The target is a helix-turn-helix domain-containing protein.

Target sequence: MSMDYKMSREEIEKLVNQVVLTANETANLLDVTTQRLHVLVKQGRLVPIKVVDRVSLYFREDVEKLAEELGDLRGKYRPYE

Starting binder sequence: MKLYELMGFESEEELEEDMKEVREIFRELFFEKVRRAQREGGVNSDEETEESKKAFEIFYRRAGKLYIKIVKEPVRKAREAAQ

Structure prediction before any mutation:
């Protein structure tokens, strides 16, 4: 008899929040305005998960990859700039 | 090797049945995230649309695999190492 390990509802909630971001969360992670985020999406730099016509979610993995590509904002906590 | 075989199941259907309860929890919590995103965007609706249902399927394709990788795969590897 297997006692399968399962994540609790709380752990699954954390996983959901780690996998997908709202537009506000995405803009914050990229350190850009939501207007700039929409430009990046139009350019094909980030592919949204469309929920309804005006509302999208974004995969955290894709957002973090884009953050690395943008490069010049990765050290935003660094005081020398 | 197919994912259900790695987890010790005989078919994809057995894996899906084992995951059925977890999938529902993912669905409930995903739609809570959707409603938060809708409020942030000035959209206030509790109704599921075909578009939002497709969004869940896109989400779950990655999230379900991640759950299996984090939860199920380590248990199976530990069992194999104990043989």
């Amino acid at each position: 008899m297997s006692m399968d390990y399962k994540m609790s509802r709380e752990e699954i909630e954390k996983l959901v929040n780690q996998v997908v971001l709202t537009a506000n969360e995405t803009a914050n992670l990229l350190d850009v305005t939501t207007q700039r985020l929409h430009v990046l999406v139009k350019q094909g730099r980030l592919v949204p998960i469309k929920v309804v016509d005006r509302v999208s979610l974004y995969f955290r993995e894709d957002v973090e990859k884009l953050a690395e590509e943008l490069g010049d904002l990765r050290g935003k906590y660094r005081p020398y700039e | 090797m197919k994912l259900y075989e790695l987890m010790g199941f005989e078919s994809e259907e057995e894996l899906e049945e084992d995951m059925k309860e977890v999938r529902e929890i993912f669905r409930e919590l995903f739609f809570e995230k959707v409603r938060r995103a809708q409020r942030e965007g000035g959209v206030n609706s509790d109704e599921e649309t075909e578009e939002s249902k497709k969004a869940f399927e896109i989400f779950y394709r990655r999230a379900g695999k991640l759950y299996i990788k984090i939860v199920k795969e380590p248990v199976r590897k530990a069992r194999e190492a104990a043989q």

All structures and binding effects described here are predicted by computation, not measured.

Binder Leu29, in the second helix, packs against the target's Arg9, Ile12 and Glu13. Is predicted binding weaker or stronger with Leu29 to Phe? Stronger. The ring keeps Arg9 and Glu13 and reaches Val16 in place of Ile12. Its broader surface probably covers this target helix better, although binder Glu32 loses a salt bridge to Arg9. This design becomes the current lead.

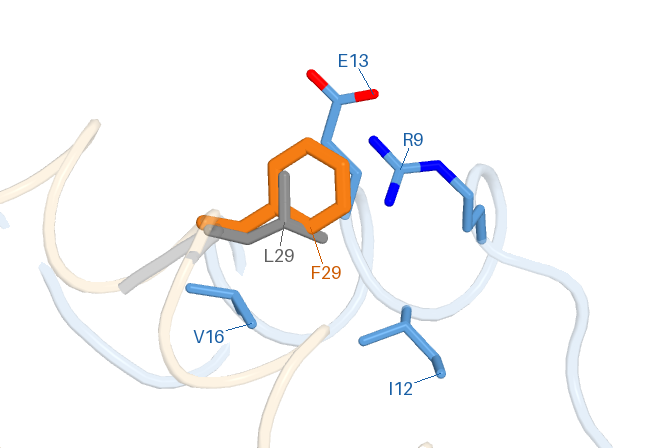
Leu29 to Phe beside Arg9, Ile12, Glu13 and Val16, with the old side chain gray, the new one orange and target residues blue. Throughout, dashed lines are the polar contacts of just the one model drawn; the text follows the consensus of the predictions, so the two can differ.

Binder Asp18, in the same helix, forms a salt bridge with the target's Lys6. Is modelled binding preserved, improved or reduced following Asp18 to His? Improved. Histidine packs against Lys6, and binder Pro74 and Val75 gain contact with the target's Tyr5. The added packing may outweigh an exposed salt bridge. The substitution is carried forward.

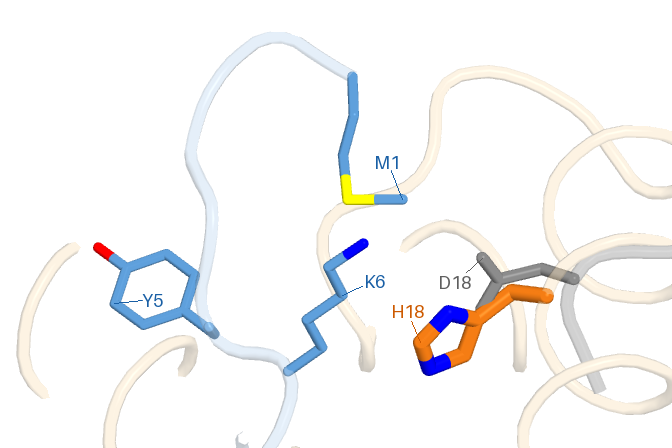
Asp18 to His, with the target's Met1, Tyr5 and Lys6.

Binder Phe29 touches the target's Arg9, Glu13 and Val16, while Arg62, in the third helix, rests on target Phe59 and pairs with Glu61 and Asp62. What do Phe29 to Ile and Arg62 to Glu do to predicted binding? They impair it severely. Isoleucine retains the ring's partners and adds Ile12, but glutamate forfeits the salt bridges. Negative charge beside an acidic patch is a plausible cause, though the substitutions are not tested separately.

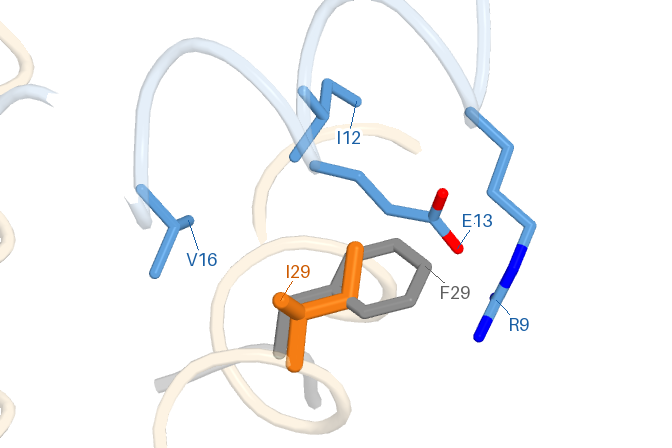
Phe29 to Ile, with the target's Arg9, Ile12, Glu13 and Val16.

Binder His18 lies against the target's Lys6, and Ile25 against Arg9 and Ile12. How do His18 to Phe and Ile25 to Thr alter the computed interaction? It is diminished. Each keeps its partners, so the contacts offer little explanation. Smaller, more polar threonine may cover Ile12 less well, but either substitution could be responsible.

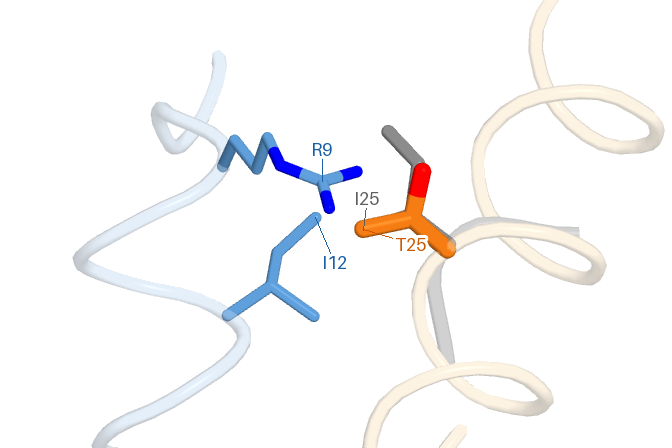
Ile25 to Thr, with the target's Arg9 and Ile12.

Binder Ile25 meets the target's Arg9 and Ile12 from the second helix. Is binding expected to be weaker or stronger with Ile25 to Pro alone? Much weaker. Proline touches only Ile12, and binder Tyr67 and Ile70 lose packing on target Ile12 and Met7, respectively. Lacking a backbone amide hydrogen, proline probably distorts the helix.

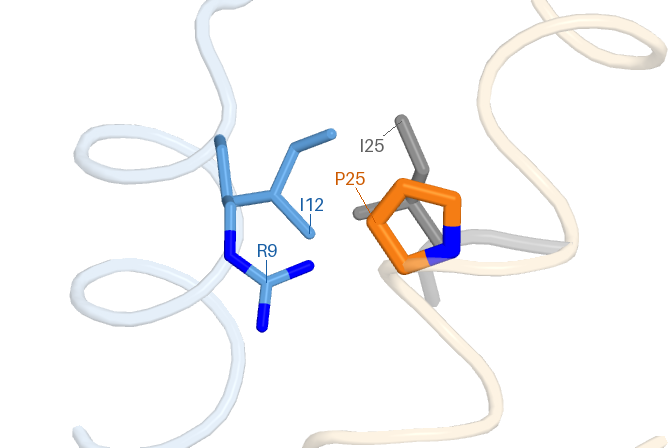
Ile25 to Pro, with the target's Arg9 and Ile12.

Binder Phe30 touches the target's Leu57. Nearby Lys33 packs on target Val20, Leu21 and Leu57, hydrogen-bonds to the Asn17 and Val20 backbones, and pairs with Glu25. Is predicted binding preserved, improved or reduced following Phe30 to Met and Lys33 to Arg? Greatly reduced. Methionine shifts to Val20. Arginine keeps Val20 and Glu25 and adds Val16, but loses its other partners. With both leaving Leu57, retaining the charge apparently cannot make up for the altered shape.

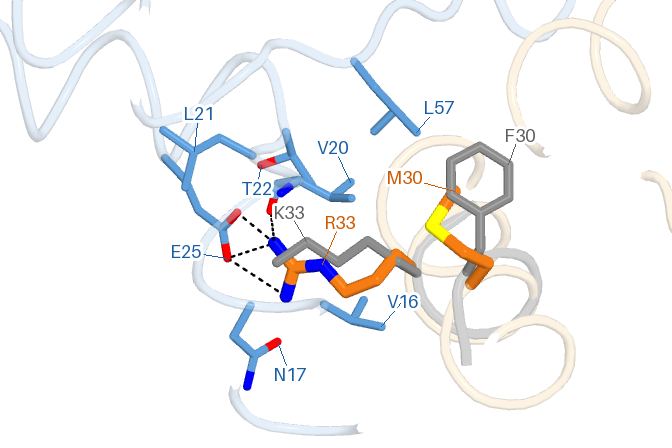
Phe30 to Met and Lys33 to Arg, with the target's Val16, Asn17, Val20, Leu21, Thr22, Glu25 and Leu57.

Binder Phe30 rests on the target's Leu57, and Leu66, in the third helix, on Leu15. What do Phe30 to Thr and Leu66 to Tyr do to modelled binding? They impair it. Threonine only grazes Val16, and tyrosine moves to Val19. Giving up the hydrophobic packing on either leucine could account for the decline.

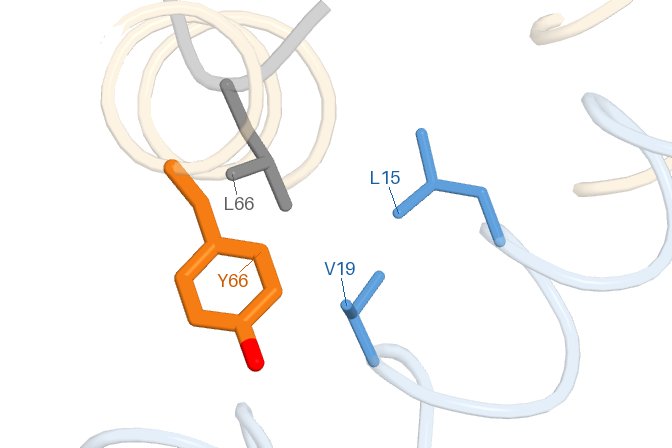
Leu66 to Tyr, with the target's Leu15 and Val19.

Binder Gln38, late in the second helix, skims the target's Val52 and Val55, while Pro74, in the third, touches Tyr5. How do Gln38 to Tyr and Pro74 to Arg alter the predicted interaction? It is enhanced. Tyrosine covers Val51, Val52 and Val55. Arginine keeps Tyr5, hydrogen-bonds to the Tyr5 and Lys6 backbones, and forms a salt bridge with Glu11. These contacts may help, as may removing a proline from a helix. Both substitutions join the current lead.

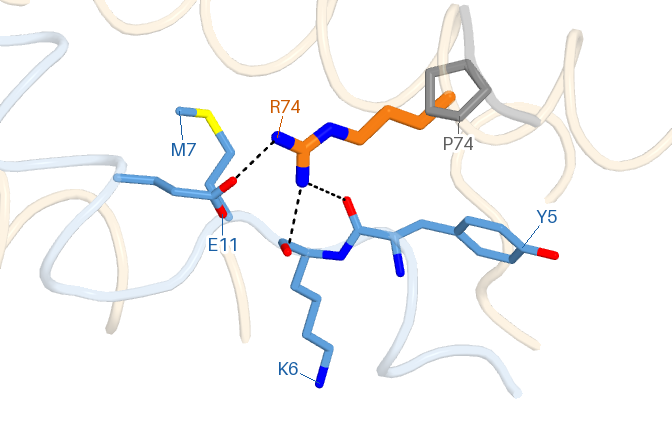
Pro74 to Arg, with the target's Tyr5, Lys6, Met7 and Glu11.

Binder Gly8, in a loop, is just within reach of the target's Ser2, and Arg62 contacts target Phe59, Glu61 and Asp62. Is computed binding weaker or stronger with Gly8 to His and Arg62 to Phe? Neither, so the current lead stays. Histidine meets Tyr5, and phenylalanine packs on Val19 and Phe59. New packing may offset the missing salt bridges, suggesting that position 62 need not be positive.

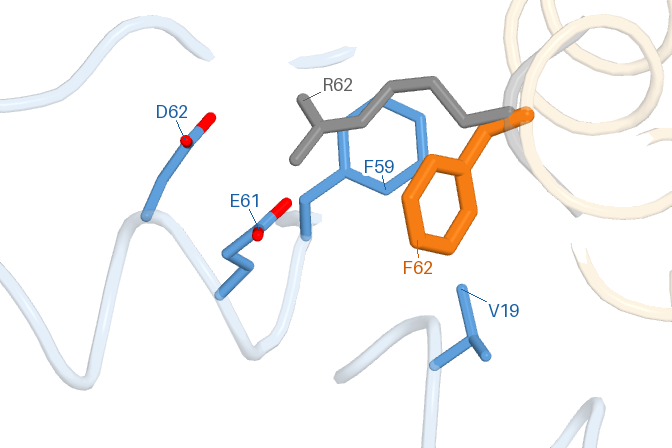
Arg62 to Phe, with the target's Val19, Phe59, Glu61 and Asp62.

Binder Arg36 pairs with the target's Glu25, and Tyr38 covers Val51, Val52 and Val55. Is predicted binding preserved, improved or reduced following Arg36 to Glu and Tyr38 to Lys? Preserved. Glutamate touches Thr22 but sits near the like-charged Glu25, and lysine keeps only Val52. A restored backbone hydrogen bond between binder Ser52 and target Val51 may partly compensate. Neither substitution is kept.

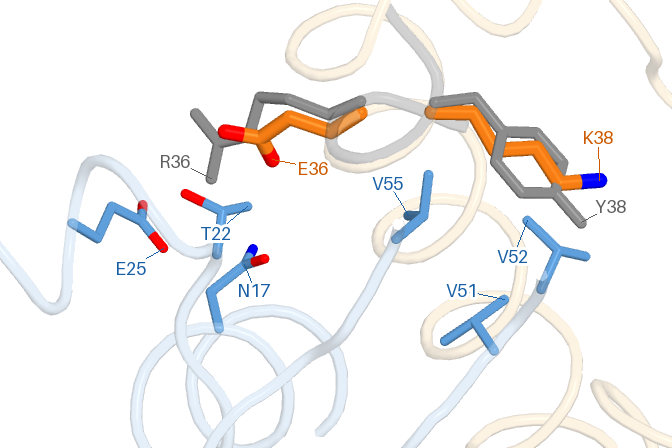
Arg36 to Glu and Tyr38 to Lys, with the target's Asn17, Thr22, Glu25, Val51, Val52 and Val55.

Binder Val22, in the second helix, brushes the target's Ile12. What is Val22 to Glu expected to do to binding? It impairs it. Glutamate packs on Ile12, but binder Tyr67 loses that residue and its hydrogen bond to the target's Met7 backbone, and binder Val71 leaves Tyr5. A charge in this nonpolar area probably unsettles its neighbours.

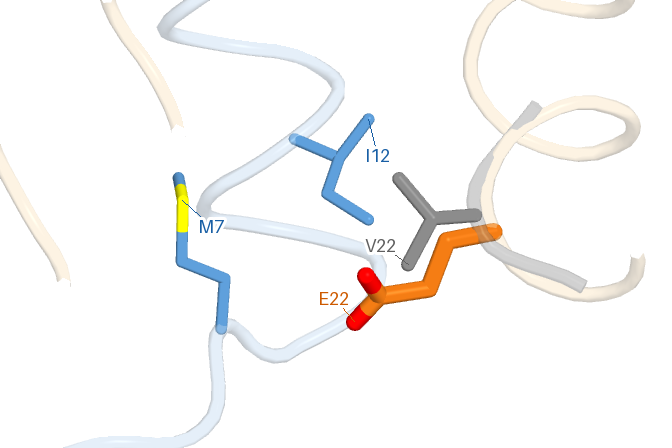
Val22 to Glu, with the target's Met7 and Ile12.

Binder Tyr38 lies over the target's Val51, Val52 and Val55, and Val75 against Tyr5. How do Tyr38 to Met and Val75 to Leu alter the modelled interaction? They leave it essentially unaltered and are not adopted. Methionine makes only glancing contact with Val52 and Val55, while leucine keeps Tyr5. The ring at position 38 again appears dispensable.

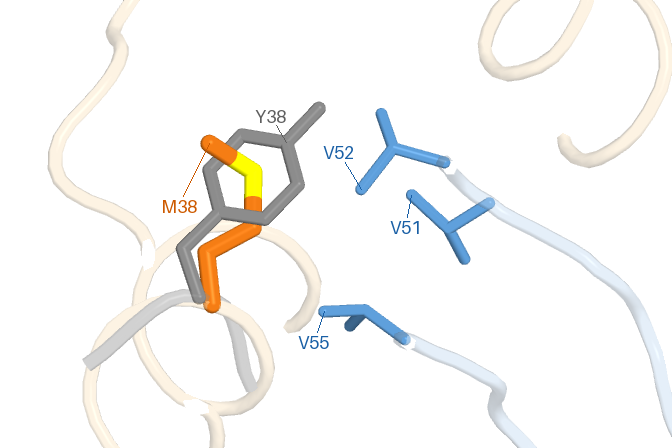
Tyr38 to Met, with the target's Val51, Val52 and Val55.

Binder Ile58, in the third helix, packs on the target's Ile49 and Phe59. Is predicted binding weaker or stronger with Ile58 to Val? Neither. The shorter side chain keeps Ile49 and loses Phe59, a contact that seems to contribute little. The current lead retains isoleucine.

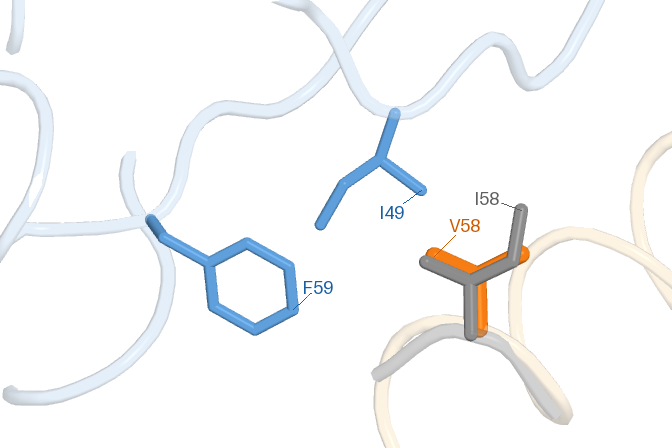
Ile58 to Val, with the target's Ile49 and Phe59.

Binder Phe26 spans the target's Ile12, Leu15 and Val16, and Tyr38 sits on Val51, Val52 and Val55. Is computed binding preserved, improved or reduced following Phe26 to Leu and Tyr38 to Lys? Preserved, and the current lead stands. Leucine reaches only Ile12, and lysine makes little contact with the valines. The contacts do not readily explain why so much lost packing is tolerated.

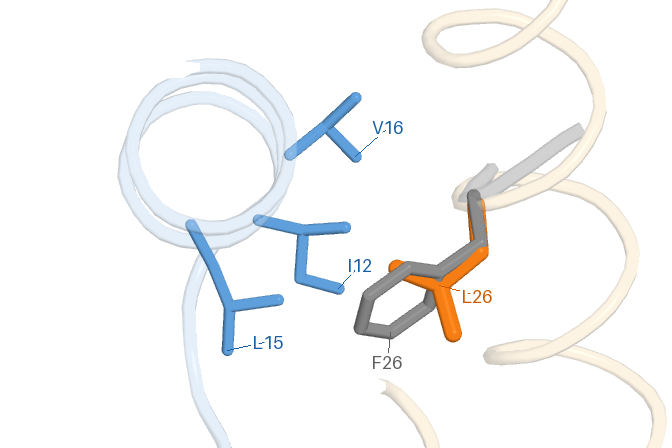
Phe26 to Leu, with the target's Ile12, Leu15 and Val16.

Binder Val22 sits at the edge of the target's Ile12. What does Val22 to Met do to predicted binding? It leaves it about the same, so valine stays. Methionine lightly touches target Met7 and Ile12. Its tolerance suggests that glutamate's difficulty here was charge rather than length.

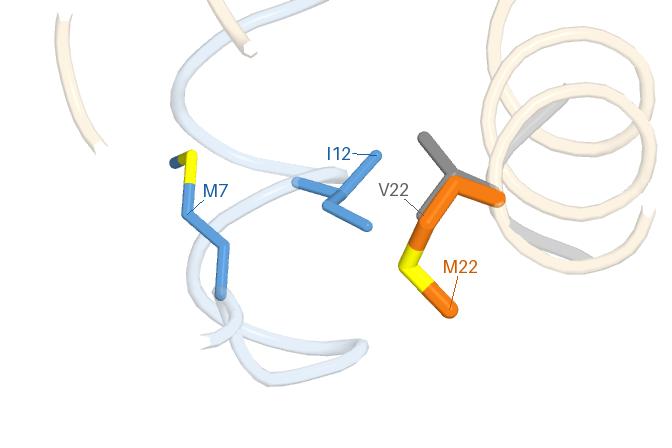
Val22 to Met, with the target's Met7 and Ile12.

Binder Arg74 packs on the target's Tyr5, hydrogen-bonds to the Tyr5 and Lys6 backbones, and pairs with Glu11. How does Arg74 to Asn alter the expected interaction? It changes little, and arginine stays. Asparagine keeps the packing and hydrogen bond with Tyr5, suggesting that the Lys6 bond and Glu11 salt bridge are optional.

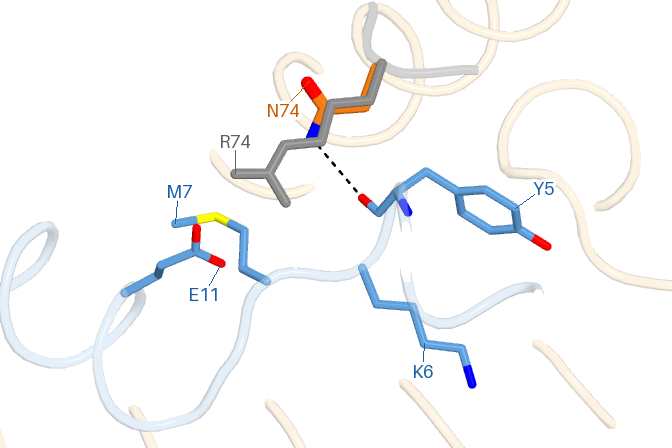
Arg74 to Asn, with the target's Tyr5, Lys6, Met7 and Glu11.

Binder Glu51, in the third helix, touches the target's Val51 and Val52 near the like-charged Asp53. Is modelled binding weaker or stronger with Glu51 to Tyr? Neither, and it is not kept. Tyrosine adds packing on Lys50 and removes the charge mismatch, which may be too exposed to solvent to matter.

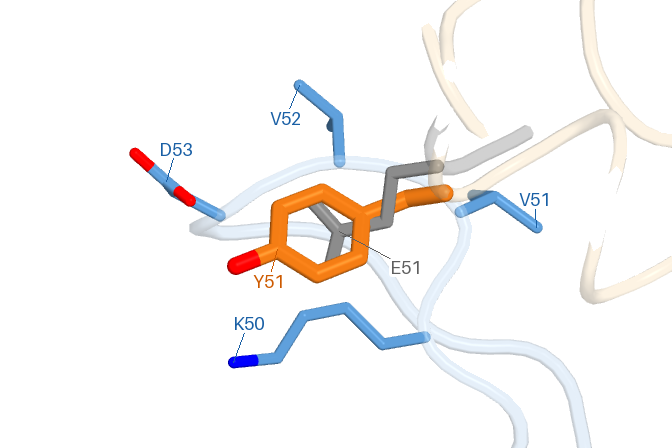
Glu51 to Tyr, with the target's Lys50, Val51, Val52 and Asp53.

The best design overall carries Asp18 to His, Leu29 to Phe, Gln38 to Tyr and Pro74 to Arg. It is predicted to bind far better than the starting binder, with a confidently modelled interface.

Final binder sequence: MKLYELMGFESEEELEEHMKEVREIFREFFFEKVRRAYREGGVNSDEETEESKKAFEIFYRRAGKLYIKIVKERVRKAREAAQ

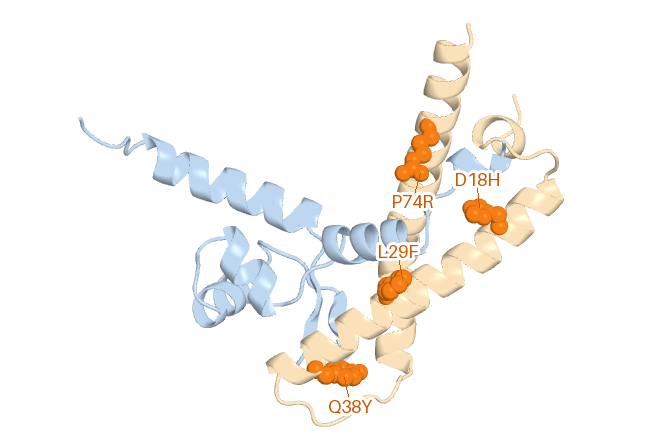
The final complex, with the target pale blue, the binder pale orange and side chains that differ from the start as orange spheres.

The predictions favor hydrophobic coverage of the target's Ile12, Leu15, Val16 and Leu57, supplied by binder Ile25, Phe29, Phe30 and Leu66, with Phe26 able to give way to leucine. Binder Lys33 adds packing and a salt bridge to the target's Glu25. The evidence for positions 30, 33 and 66 comes only from paired substitutions. Around the target's Tyr5 and Lys6, the predictions favor histidine over aspartate at binder position 18, and either arginine or asparagine at 74. Binder positions 36, 38, 51, 58 and 75 tolerate the alternatives tried.

The predictions argue against proline at binder position 25 and negative charge at 22. Less certainly, they disfavor threonine at 25, glutamate at 62 beside the target's acidic patch, and substitutions that uncover the target's Leu57.